The target was an EthD family reductase.

Target sequence: MAKLLVVYDQPTNKEGFDAHYFGTHIPLAEKLPNVKSVQANRVLGVQNSDLNPYLVVQIEFDNMEELNQNMGSPQGKELTADGKNLMEFISKPPTIMIVD

Starting antibody Fv, numbered sequentially along each chain: VH: EVQLLESGGDLIQPGGSLRLSCAASGVTISNYMMSWVRQAPGKGLEWVSIIFPFGSTSYADSVKGRFTISRDNSKNTLYLQMHSLRAEDTAVYYCARYKFPFSLDVWGKGTTVTVSS VL: DIVMTQSPSFLSASVGDRVTITCRASQGISDRLAWYQQKPGKAPKLLIQAASTLHSGVPSRFSGSGSGTEFTLTISSLQPEDFATYYCQQFRRLPWTFGQGTKVEIK

A model of the two together, with the target as the first chain:
Amino acid sequence: MAKLLVVYDQPTNKEGFDAHYFGTHIPLAEKLPNVKSVQANRVLGVQNSDLNPYLVVQIEFDNMEELNQNMGSPQGKELTADGKNLMEFISKPPTIMIVD
Amino acid sequence: EVQLLESGGDLIQPGGSLRLSCAASGVTISNYMMSWVRQAPGKGLEWVSIIFPFGSTSYADSVKGRFTISRDNSKNTLYLQMHSLRAEDTAVYYCARYKFPFSLDVWGKGTTVTVSS
Amino acid sequence: DIVMTQSPSFLSASVGDRVTITCRASQGISDRLAWYQQKPGKAPKLLIQAASTLHSGVPSRFSGSGSGTEFTLTISSLQPEDFATYYCQQFRRLPWTFGQGTKVEIK
Repeated sequence: MAKLLVVYDQPTNKEGFDAHYFGTHIPLAEKLPNVKSVQANRVLGVQNSDLNPYLVVQIEFDNMEELNQNMGSPQGKELTADGKNLMEFISKPPTIMIVD
Repeated sequence: EVQLLESGGDLIQPGGSLRLSCAASGVTISNYMMSWVRQAPGKGLEWVSIIFPFGSTSYADSVKGRFTISRDNSKNTLYLQMHSLRAEDTAVYYCARYKFPFSLDVWGKGTTVTVSS
Repeated sequence: DIVMTQSPSFLSASVGDRVTITCRASQGISDRLAWYQQKPGKAPKLLIQAASTLHSGVPSRFSGSGSGTEFTLTISSLQPEDFATYYCQQFRRLPWTFGQGTKVEIK
């Protein structure tokens, strides 16, 4: 089991972020091959941290080999490239973690 | 098949309030961006508002502060609450679903709002 | 707001004619544009999404082209059922504005 955990901070332009994220980014993520699941959750609260997160996304794969193959695929590259389009609406790139 | 059906349109005086409903079937509307679009008699289409899957909203400047989009996920129904209605709000109101890439692919039949003295 | 301007606003044509409708955006919108057909008393119907992708069930005589600021809807051989009003819509930035419409009438 391997997961990409992607954390977006509060957007500088929330309406633009939501429109692009739900209108383009999520549909591209749903095209990923051999993905076990994709989940996106809005952050409702934070404790014990200076972080100001807005959205947490989990992409689940069967294992690290599937994760690496997926991210190298045409669909994975298209999704990563679309991350640059989101930069119009956020002040810094999302935090990306790989977890079990 | 996905179907959207609007209701609640009526004849109302300026300053009045009205709530439109859009009942959906064949789709879980909380998974999609859902929008209201209106068309005044003999005029073009005007985007009115949108609700996102997580419940955030946006509005055209012409209705901001007077209209509220919402949904009831248990009833799979979209709403447009309208207050402080003006003559220029007279229109057929459609609900519509956003579908990637870049379309409103499903529209309801429309419901008519007439604001007249 | 991104202003969408259609031309012509009105056009008169005969069955079998090739019809071209233009939509111009006030700023670049890449391919984030849809075309709709609307007949009197009916809801709009999606024809083209993403500037050039034909929606399922739409006849192949309809086609779309363009990117950036200029877009074209073409009907290669006009049929009696194509007399309607056509709208473009941009999805680059909220509010998702429409063009003013192009009414296609029988000559």

Nothing here was tested at the bench; the structures and outcomes alike are computed predictions.

## Heavy-chain Phe100→Asn

The heavy-chain Phe100→Asn variant was set against the parent, the best design so far and here the starting Fv, and its predicted binding was far inferior. Phe100, in CDR-H3, had rested against Thr24, Pro27 and Leu28 on a target helix. With asparagine, the complex could not be modelled reliably. A short polar amide was presumably a poor substitute for a broad ring on this largely nonpolar patch.

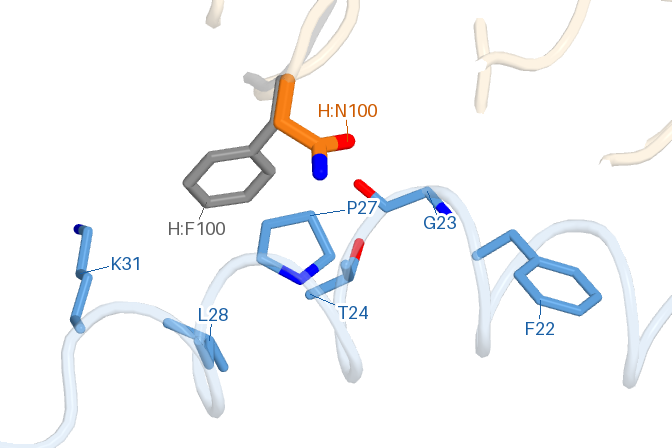
Heavy-chain Phe100→Asn laid onto the parent's pose, with the old side chain gray, the new one orange and target residues, including Thr24, Pro27 and Leu28, blue. Dashes in these pictures mark polar contacts in a single prediction; the text counts only contacts that most of the models share.

## Heavy-chain Tyr98→Phe

In silico, heavy-chain Tyr98→Phe lowered affinity for the target sharply. This CDR-H3 tyrosine had lain against target Gly23 and hydrogen-bonded to its backbone, which a glycine leaves unusually accessible. Phenylalanine preserved the ring, yet gave no dependable binding mode. Since the swap removed only the hydroxyl, that hydrogen bond looked like an anchor of the interface.

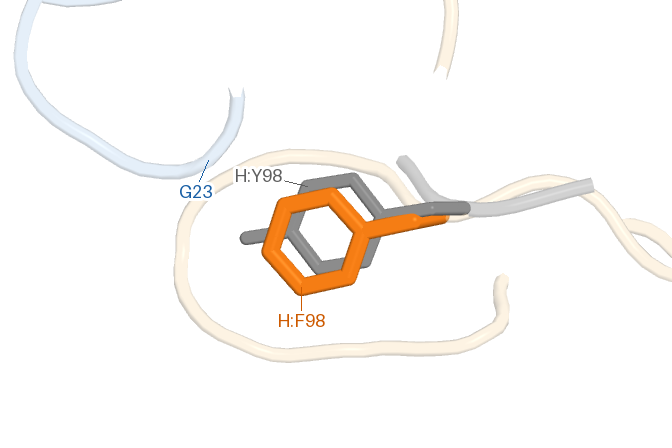
Heavy-chain Tyr98→Phe beside target Gly23.

## Heavy-chain Phe100→Leu

In the heavy-chain Phe100→Leu variant, predicted recognition of the target was much poorer. Leucine offered a nonpolar side chain to target Thr24, Pro27 and Leu28, but the antibody's placement became uncertain. Hydrophobicity alone was apparently not enough, and the patch probably needed the reach and flat face of the ring.

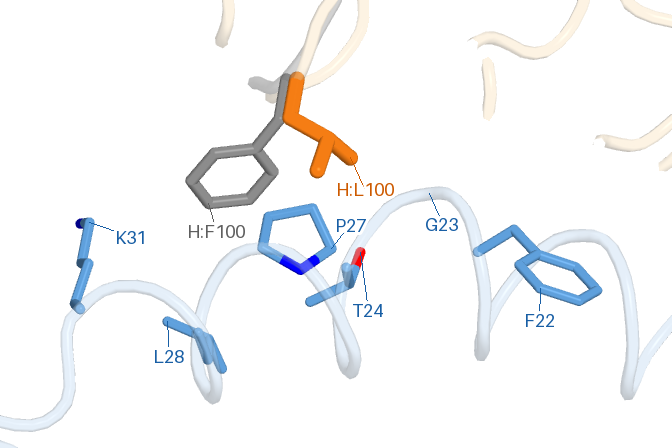
Heavy-chain Phe100→Leu superimposed on the parent's pose, near target Thr24, Pro27 and Leu28.

## Heavy-chain Ser56→Trp

Heavy-chain Ser56→Trp appeared to impair modelled binding severely. In the parent, this CDR-H2 serine hydrogen-bonded to target Asp18; with tryptophan, no convincing complex emerged. An indole can also donate a hydrogen bond, but its bulk likely prevented it from doing so where the small hydroxyl had sat.

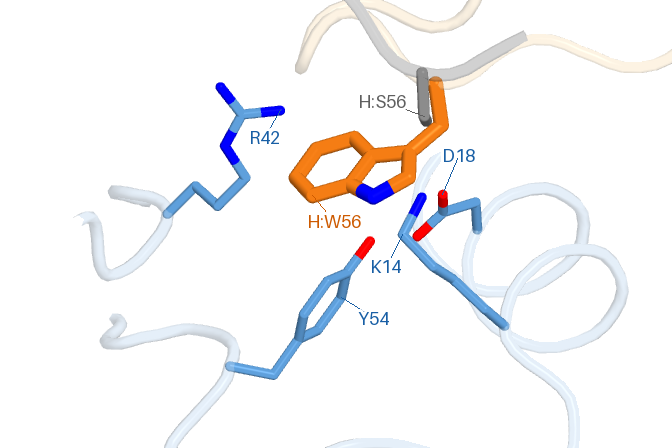
Heavy-chain Ser56→Trp laid onto the parent's pose, with target Lys14, Asp18, Arg42 and Tyr54.

## Heavy-chain Ser56→Pro

After heavy-chain Ser56→Pro, the antibody was predicted to bind far more loosely. Proline had no donor to offer target Asp18, and the model gave no trustworthy arrangement of the partners. As proline is compact, bulk seemed not to be the only issue here. The lost hydrogen bond was a likely cause, perhaps compounded by the ring's constraint on the loop backbone.

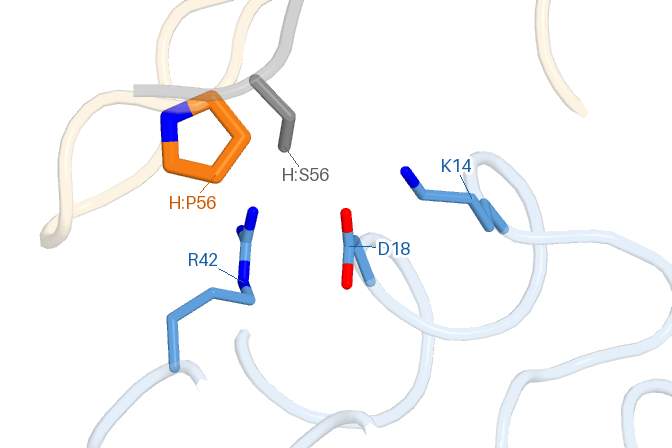
Heavy-chain Ser56→Pro with target Lys14, Asp18 and Arg42.

## Light-chain Arg92→Tyr

For light-chain Arg92→Tyr, the predicted outcome was essentially no change in affinity. Arg92, in CDR-L3, had formed a salt bridge with target Glu88, whereas tyrosine found no lasting partner. Surface ion pairs often earn little because both charges are already well served by water, which may have applied here. The parent kept its arginine.

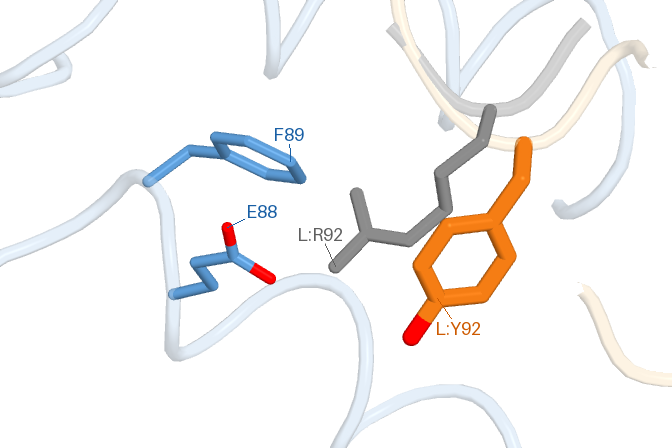
Light-chain Arg92→Tyr with target Glu88 and Phe89.

## Heavy-chain Ser56→Glu

Set against the parent, the heavy-chain Ser56→Glu variant was far inferior in predicted binding. The swap replaced the hydroxyl bonded to target Asp18 with a longer, negatively charged side chain, and the docking became unreliable. Repulsion between the carboxylates may have added to the damage, though the loss of serine's bond was shared with the two uncharged replacements.

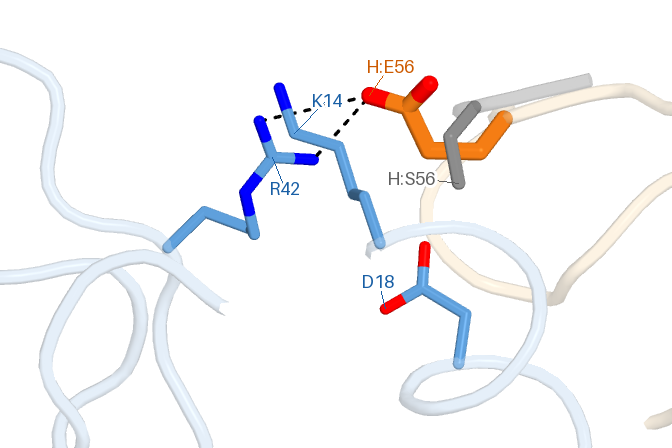
Heavy-chain Ser56→Glu near target Lys14, Asp18 and Arg42.

## Heavy-chain Phe100→Val

By computation, heavy-chain Phe100→Val greatly lowered affinity. No credible complex was obtained, and the short, branched valine probably could not span target Thr24, Pro27 and Leu28 as phenylalanine had. Together with asparagine and leucine, it pointed to a need for a large aromatic surface.

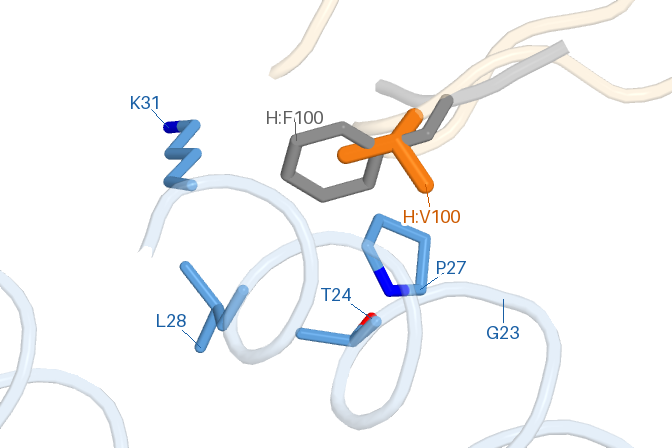
Heavy-chain Phe100→Val with target Gly23, Thr24, Pro27, Leu28 and Lys31.

## Heavy-chain Ser58→Ala

In the heavy-chain Ser58→Ala variant, predicted recognition of the target was better. Ser58, in CDR-H2, had both touched target Glu15 and hydrogen-bonded to it; alanine kept the packing and gave up the bond. A bond to a flexible glutamate may not have repaid the cost of stripping water from both groups, although the contacts alone did not explain the gain. This variant became the parent.

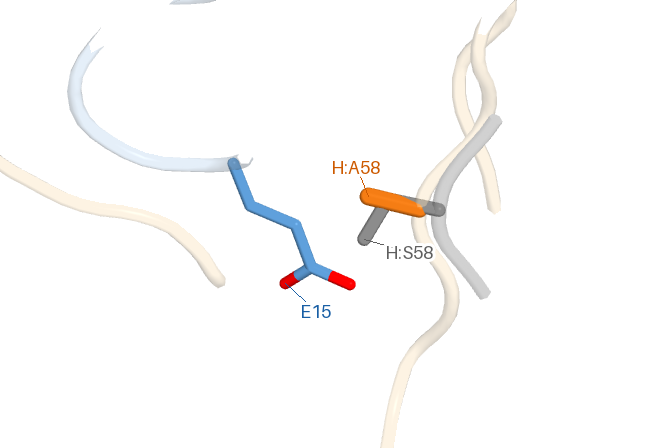
Heavy-chain Ser58→Ala beside target Glu15.

## Heavy-chain Phe52→Tyr

Heavy-chain Phe52→Tyr, made on the Ala58 parent, appeared to impair predicted binding badly. The CDR-H2 ring had nestled against target Asp18, Ala19 and Phe22, and with tyrosine the binding mode was no longer well defined. Plausibly the added hydroxyl found neither room nor a partner against the helix, so that even this conservative swap was costly.

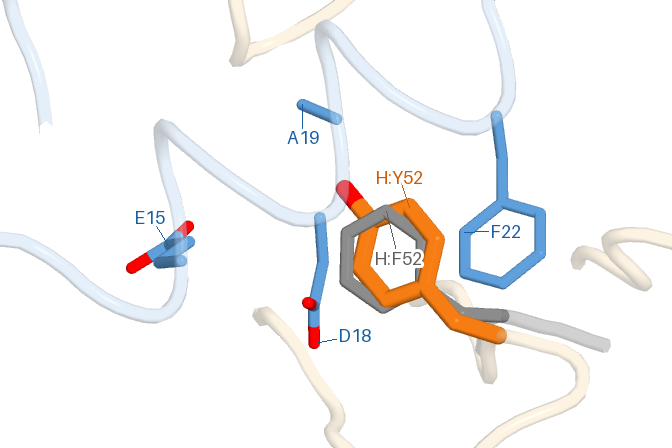
Heavy-chain Phe52→Tyr with target Glu15, Asp18, Ala19 and Phe22.

## Heavy-chain Phe102→Pro

After heavy-chain Phe102→Pro, the antibody was expected to bind much as before. Either residue at this CDR-H3 position only grazed target Thr24. Nearby, light-chain Arg32 moved its hydrogen bond from target His20 to Thr24, and heavy-chain Phe100 regained a contact with target Leu28 that the current parent's model lacked. The position seemed peripheral, with the small rearrangements roughly balancing, and the swap was not kept.

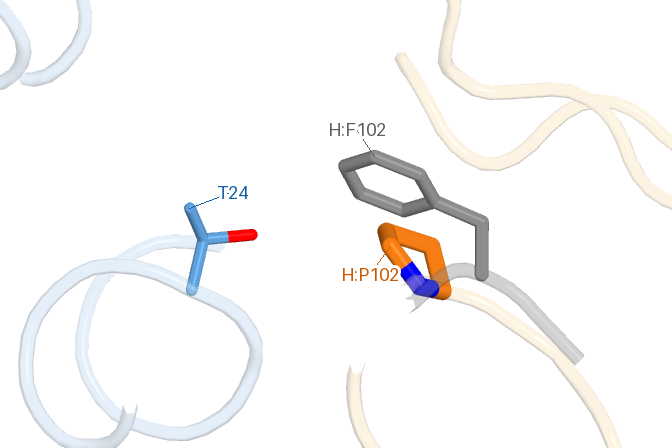
Heavy-chain Phe102→Pro beside target Thr24.

## Heavy-chain Ser56→Gln

For heavy-chain Ser56→Gln, the prediction was a large loss of affinity. Glutamine is neutral and could in principle have donated a hydrogen bond to target Asp18, as serine did, yet the antibody could not be placed with any assurance. This suggested that the position needed a donor held close to the backbone.

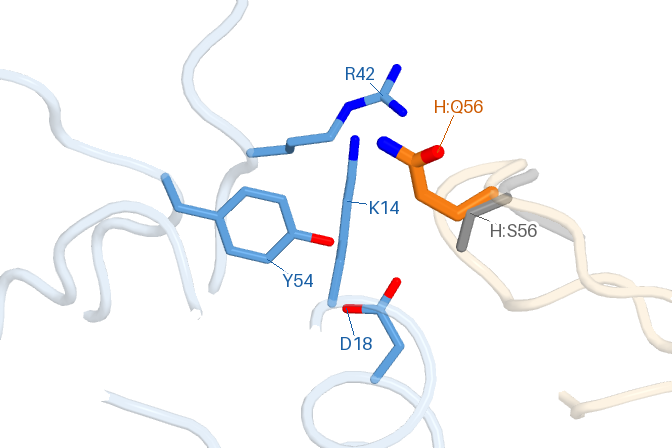
Heavy-chain Ser56→Gln with target Lys14, Asp18, Arg42 and Tyr54.

## Heavy-chain Phe54→Ile

The heavy-chain Phe54→Ile variant was compared with the parent, and its predicted binding was far superior. Phe54, in CDR-H2, had reached from Phe22 on the target helix to Ala40, Arg42 and Leu55 on the strands, with a backbone hydrogen bond to Arg42. Isoleucine kept only the contacts with Phe22 and Leu55, while heavy-chain Met33 newly met target Gly23.

The side chain thus touched less of the target and did better. One reading was that the compact, branched isoleucine fitted the nonpolar junction of helix and strand more comfortably, letting the neighbouring loop settle against the helix. The variant, carrying both Ile54 and Ala58, became the parent.

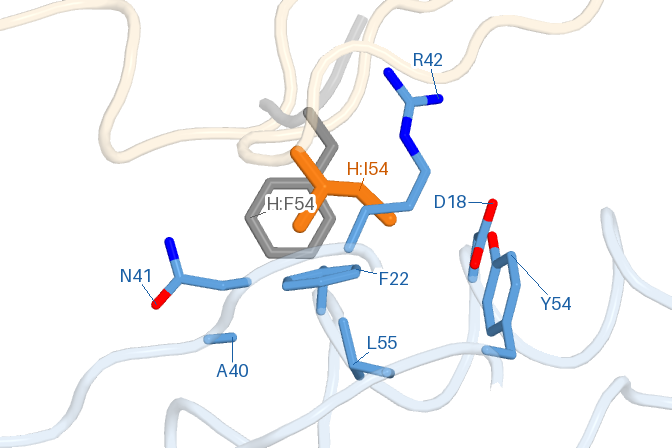
Heavy-chain Phe54→Ile among target residues including Phe22, Ala40, Arg42 and Leu55.

## Heavy-chain Phe52→Leu

In silico, heavy-chain Phe52→Leu lowered affinity steeply. Leucine still reached target Asp18 and Phe22 but lost Ala19. The effects spread through the heavy chain: Met33 traded target Gly23 for Ala19, Pro53 came off target Phe22, and Ile54 came off target Leu55. Taken with the tyrosine result, this implied that phenylalanine's exact shape helped to seat the whole cluster.

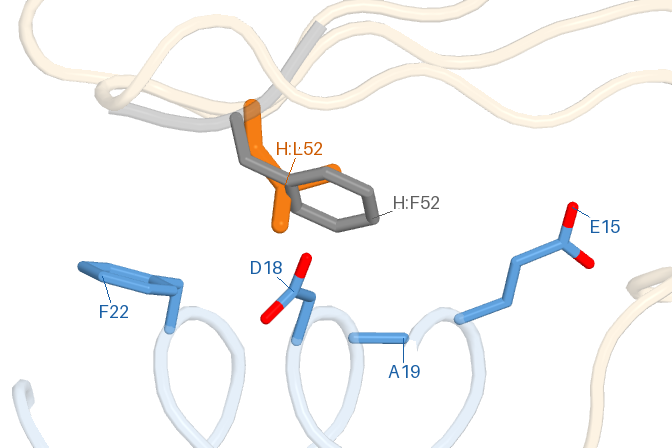
Heavy-chain Phe52→Leu with target Glu15, Asp18, Ala19 and Phe22.

## Heavy-chain Ser56→Leu

In the heavy-chain Ser56→Leu variant, modelled recognition was much poorer. Leucine could not replace the hydrogen bond to target Asp18, and even on the improved parent no reliable complex resulted. Aromatic, cyclic, acidic, amide and aliphatic replacements had now fared alike, most simply because none combined serine's small size with its hydroxyl.

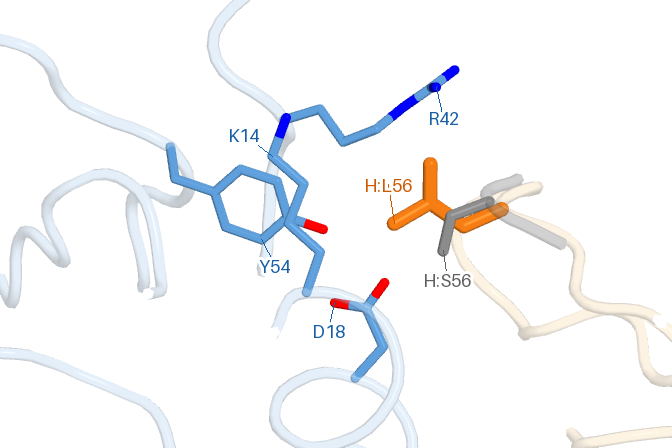
Heavy-chain Ser56→Leu near target Lys14, Asp18, Arg42 and Tyr54.

## Heavy-chain Met33→Thr

Heavy-chain Met33→Thr appeared to impair computed binding, plainly though not drastically. From CDR-H1, methionine had stretched across target Phe22 and Gly23, whereas threonine merely brushed Phe22. The shorter, more polar side chain probably left that part of the helix poorly covered.

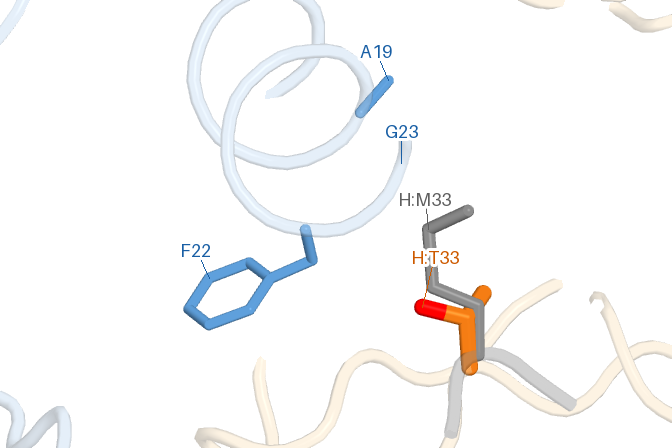
Heavy-chain Met33→Thr with target Ala19, Phe22 and Gly23.

## Light-chain Arg93→Glu

After light-chain Arg93→Glu, the antibody was predicted to bind about as before. The CDR-L3 arginine's salt bridge to target Glu88 disappeared, and glutamate made no persistent contact. That even a charge reversal was tolerated suggested a solvent-exposed edge where the side chain could turn away. The parent stayed unchanged.

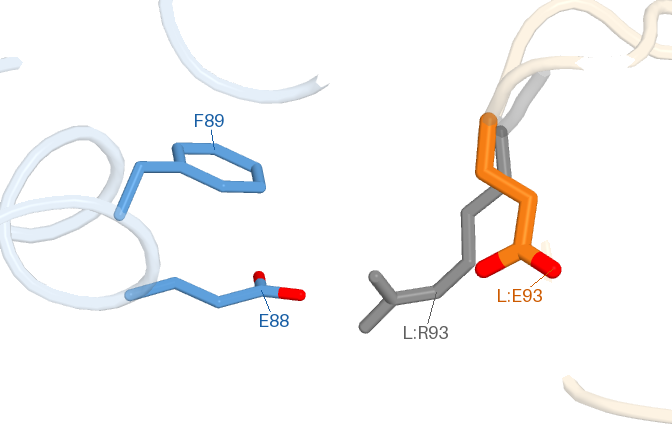
Light-chain Arg93→Glu with target Glu88 and Phe89.

## Light-chain Arg93→Lys

For light-chain Arg93→Lys, the predicted outcome was no appreciable change in affinity. Lysine retained the positive charge but did not hold the bridge to target Glu88 or settle elsewhere on the target. With arginine, glutamate and lysine performing alike, charge here seemed to matter little, and this swap was also left behind.

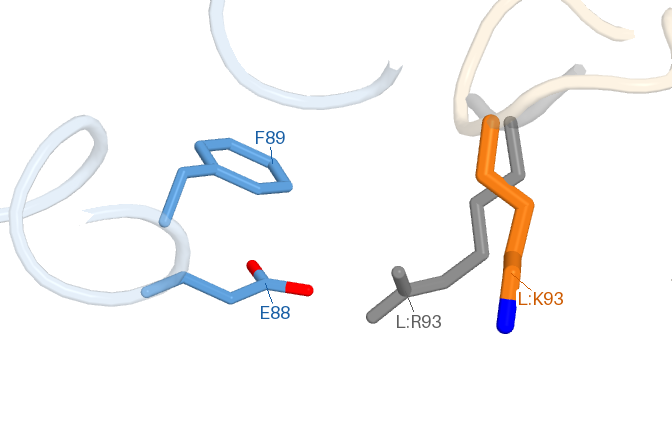
Light-chain Arg93→Lys near target Glu88 and Phe89.

## The final design

The best design carried heavy-chain Phe54→Ile + Ser58→Ala. It was predicted to bind far better than the starting Fv, and its interface was modelled with confidence.

Final sequence: VH: EVQLLESGGDLIQPGGSLRLSCAASGVTISNYMMSWVRQAPGKGLEWVSIIFPIGSTAYADSVKGRFTISRDNSKNTLYLQMHSLRAEDTAVYYCARYKFPFSLDVWGKGTTVTVSS VL: DIVMTQSPSFLSASVGDRVTITCRASQGISDRLAWYQQKPGKAPKLLIQAASTLHSGVPSRFSGSGSGTEFTLTISSLQPEDFATYYCQQFRRLPWTFGQGTKVEIK

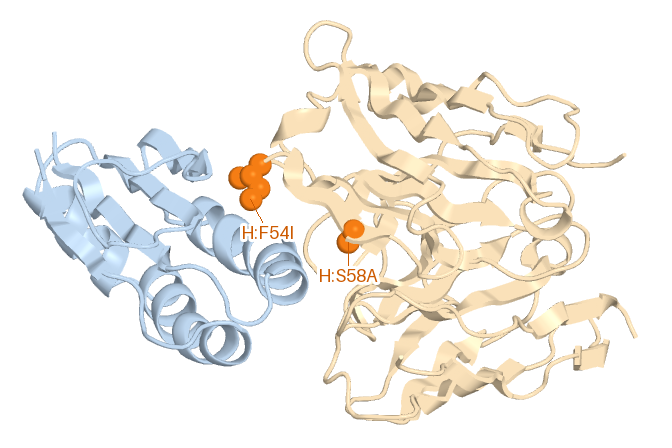
The whole final complex, with the target pale blue, the antibody pale orange and the side chains from heavy-chain Phe54→Ile + Ser58→Ala as orange spheres.

## What the target wants

The predictions favored an interface carried by the heavy chain along the target's helical surface from Glu15 to Leu28. Around target Phe22, they favored closely fitted nonpolar side chains: phenylalanine at heavy-chain 52, the long methionine at 33, and isoleucine over phenylalanine at 54, next to the untested Pro53. Farther along, target Thr24, Pro27 and Leu28 were best served by the aromatic ring of heavy-chain Phe100.

The polar groups worth keeping were the hydroxyls of heavy-chain Ser56, directed at target Asp18, and heavy-chain Tyr98, directed at the backbone of target Gly23. At heavy-chain 58, a simple methyl against target Glu15 was preferred to a hydrogen bond.

The models argued against replacing heavy-chain Ser56, shortening Met33, Phe52 or Phe100, adding a hydroxyl at 52 or removing the one at 98. Heavy-chain 102 and light-chain 92 and 93 tolerated the swaps tried without benefiting from them, and either salt bridge to target Glu88 could be given up singly at little predicted cost.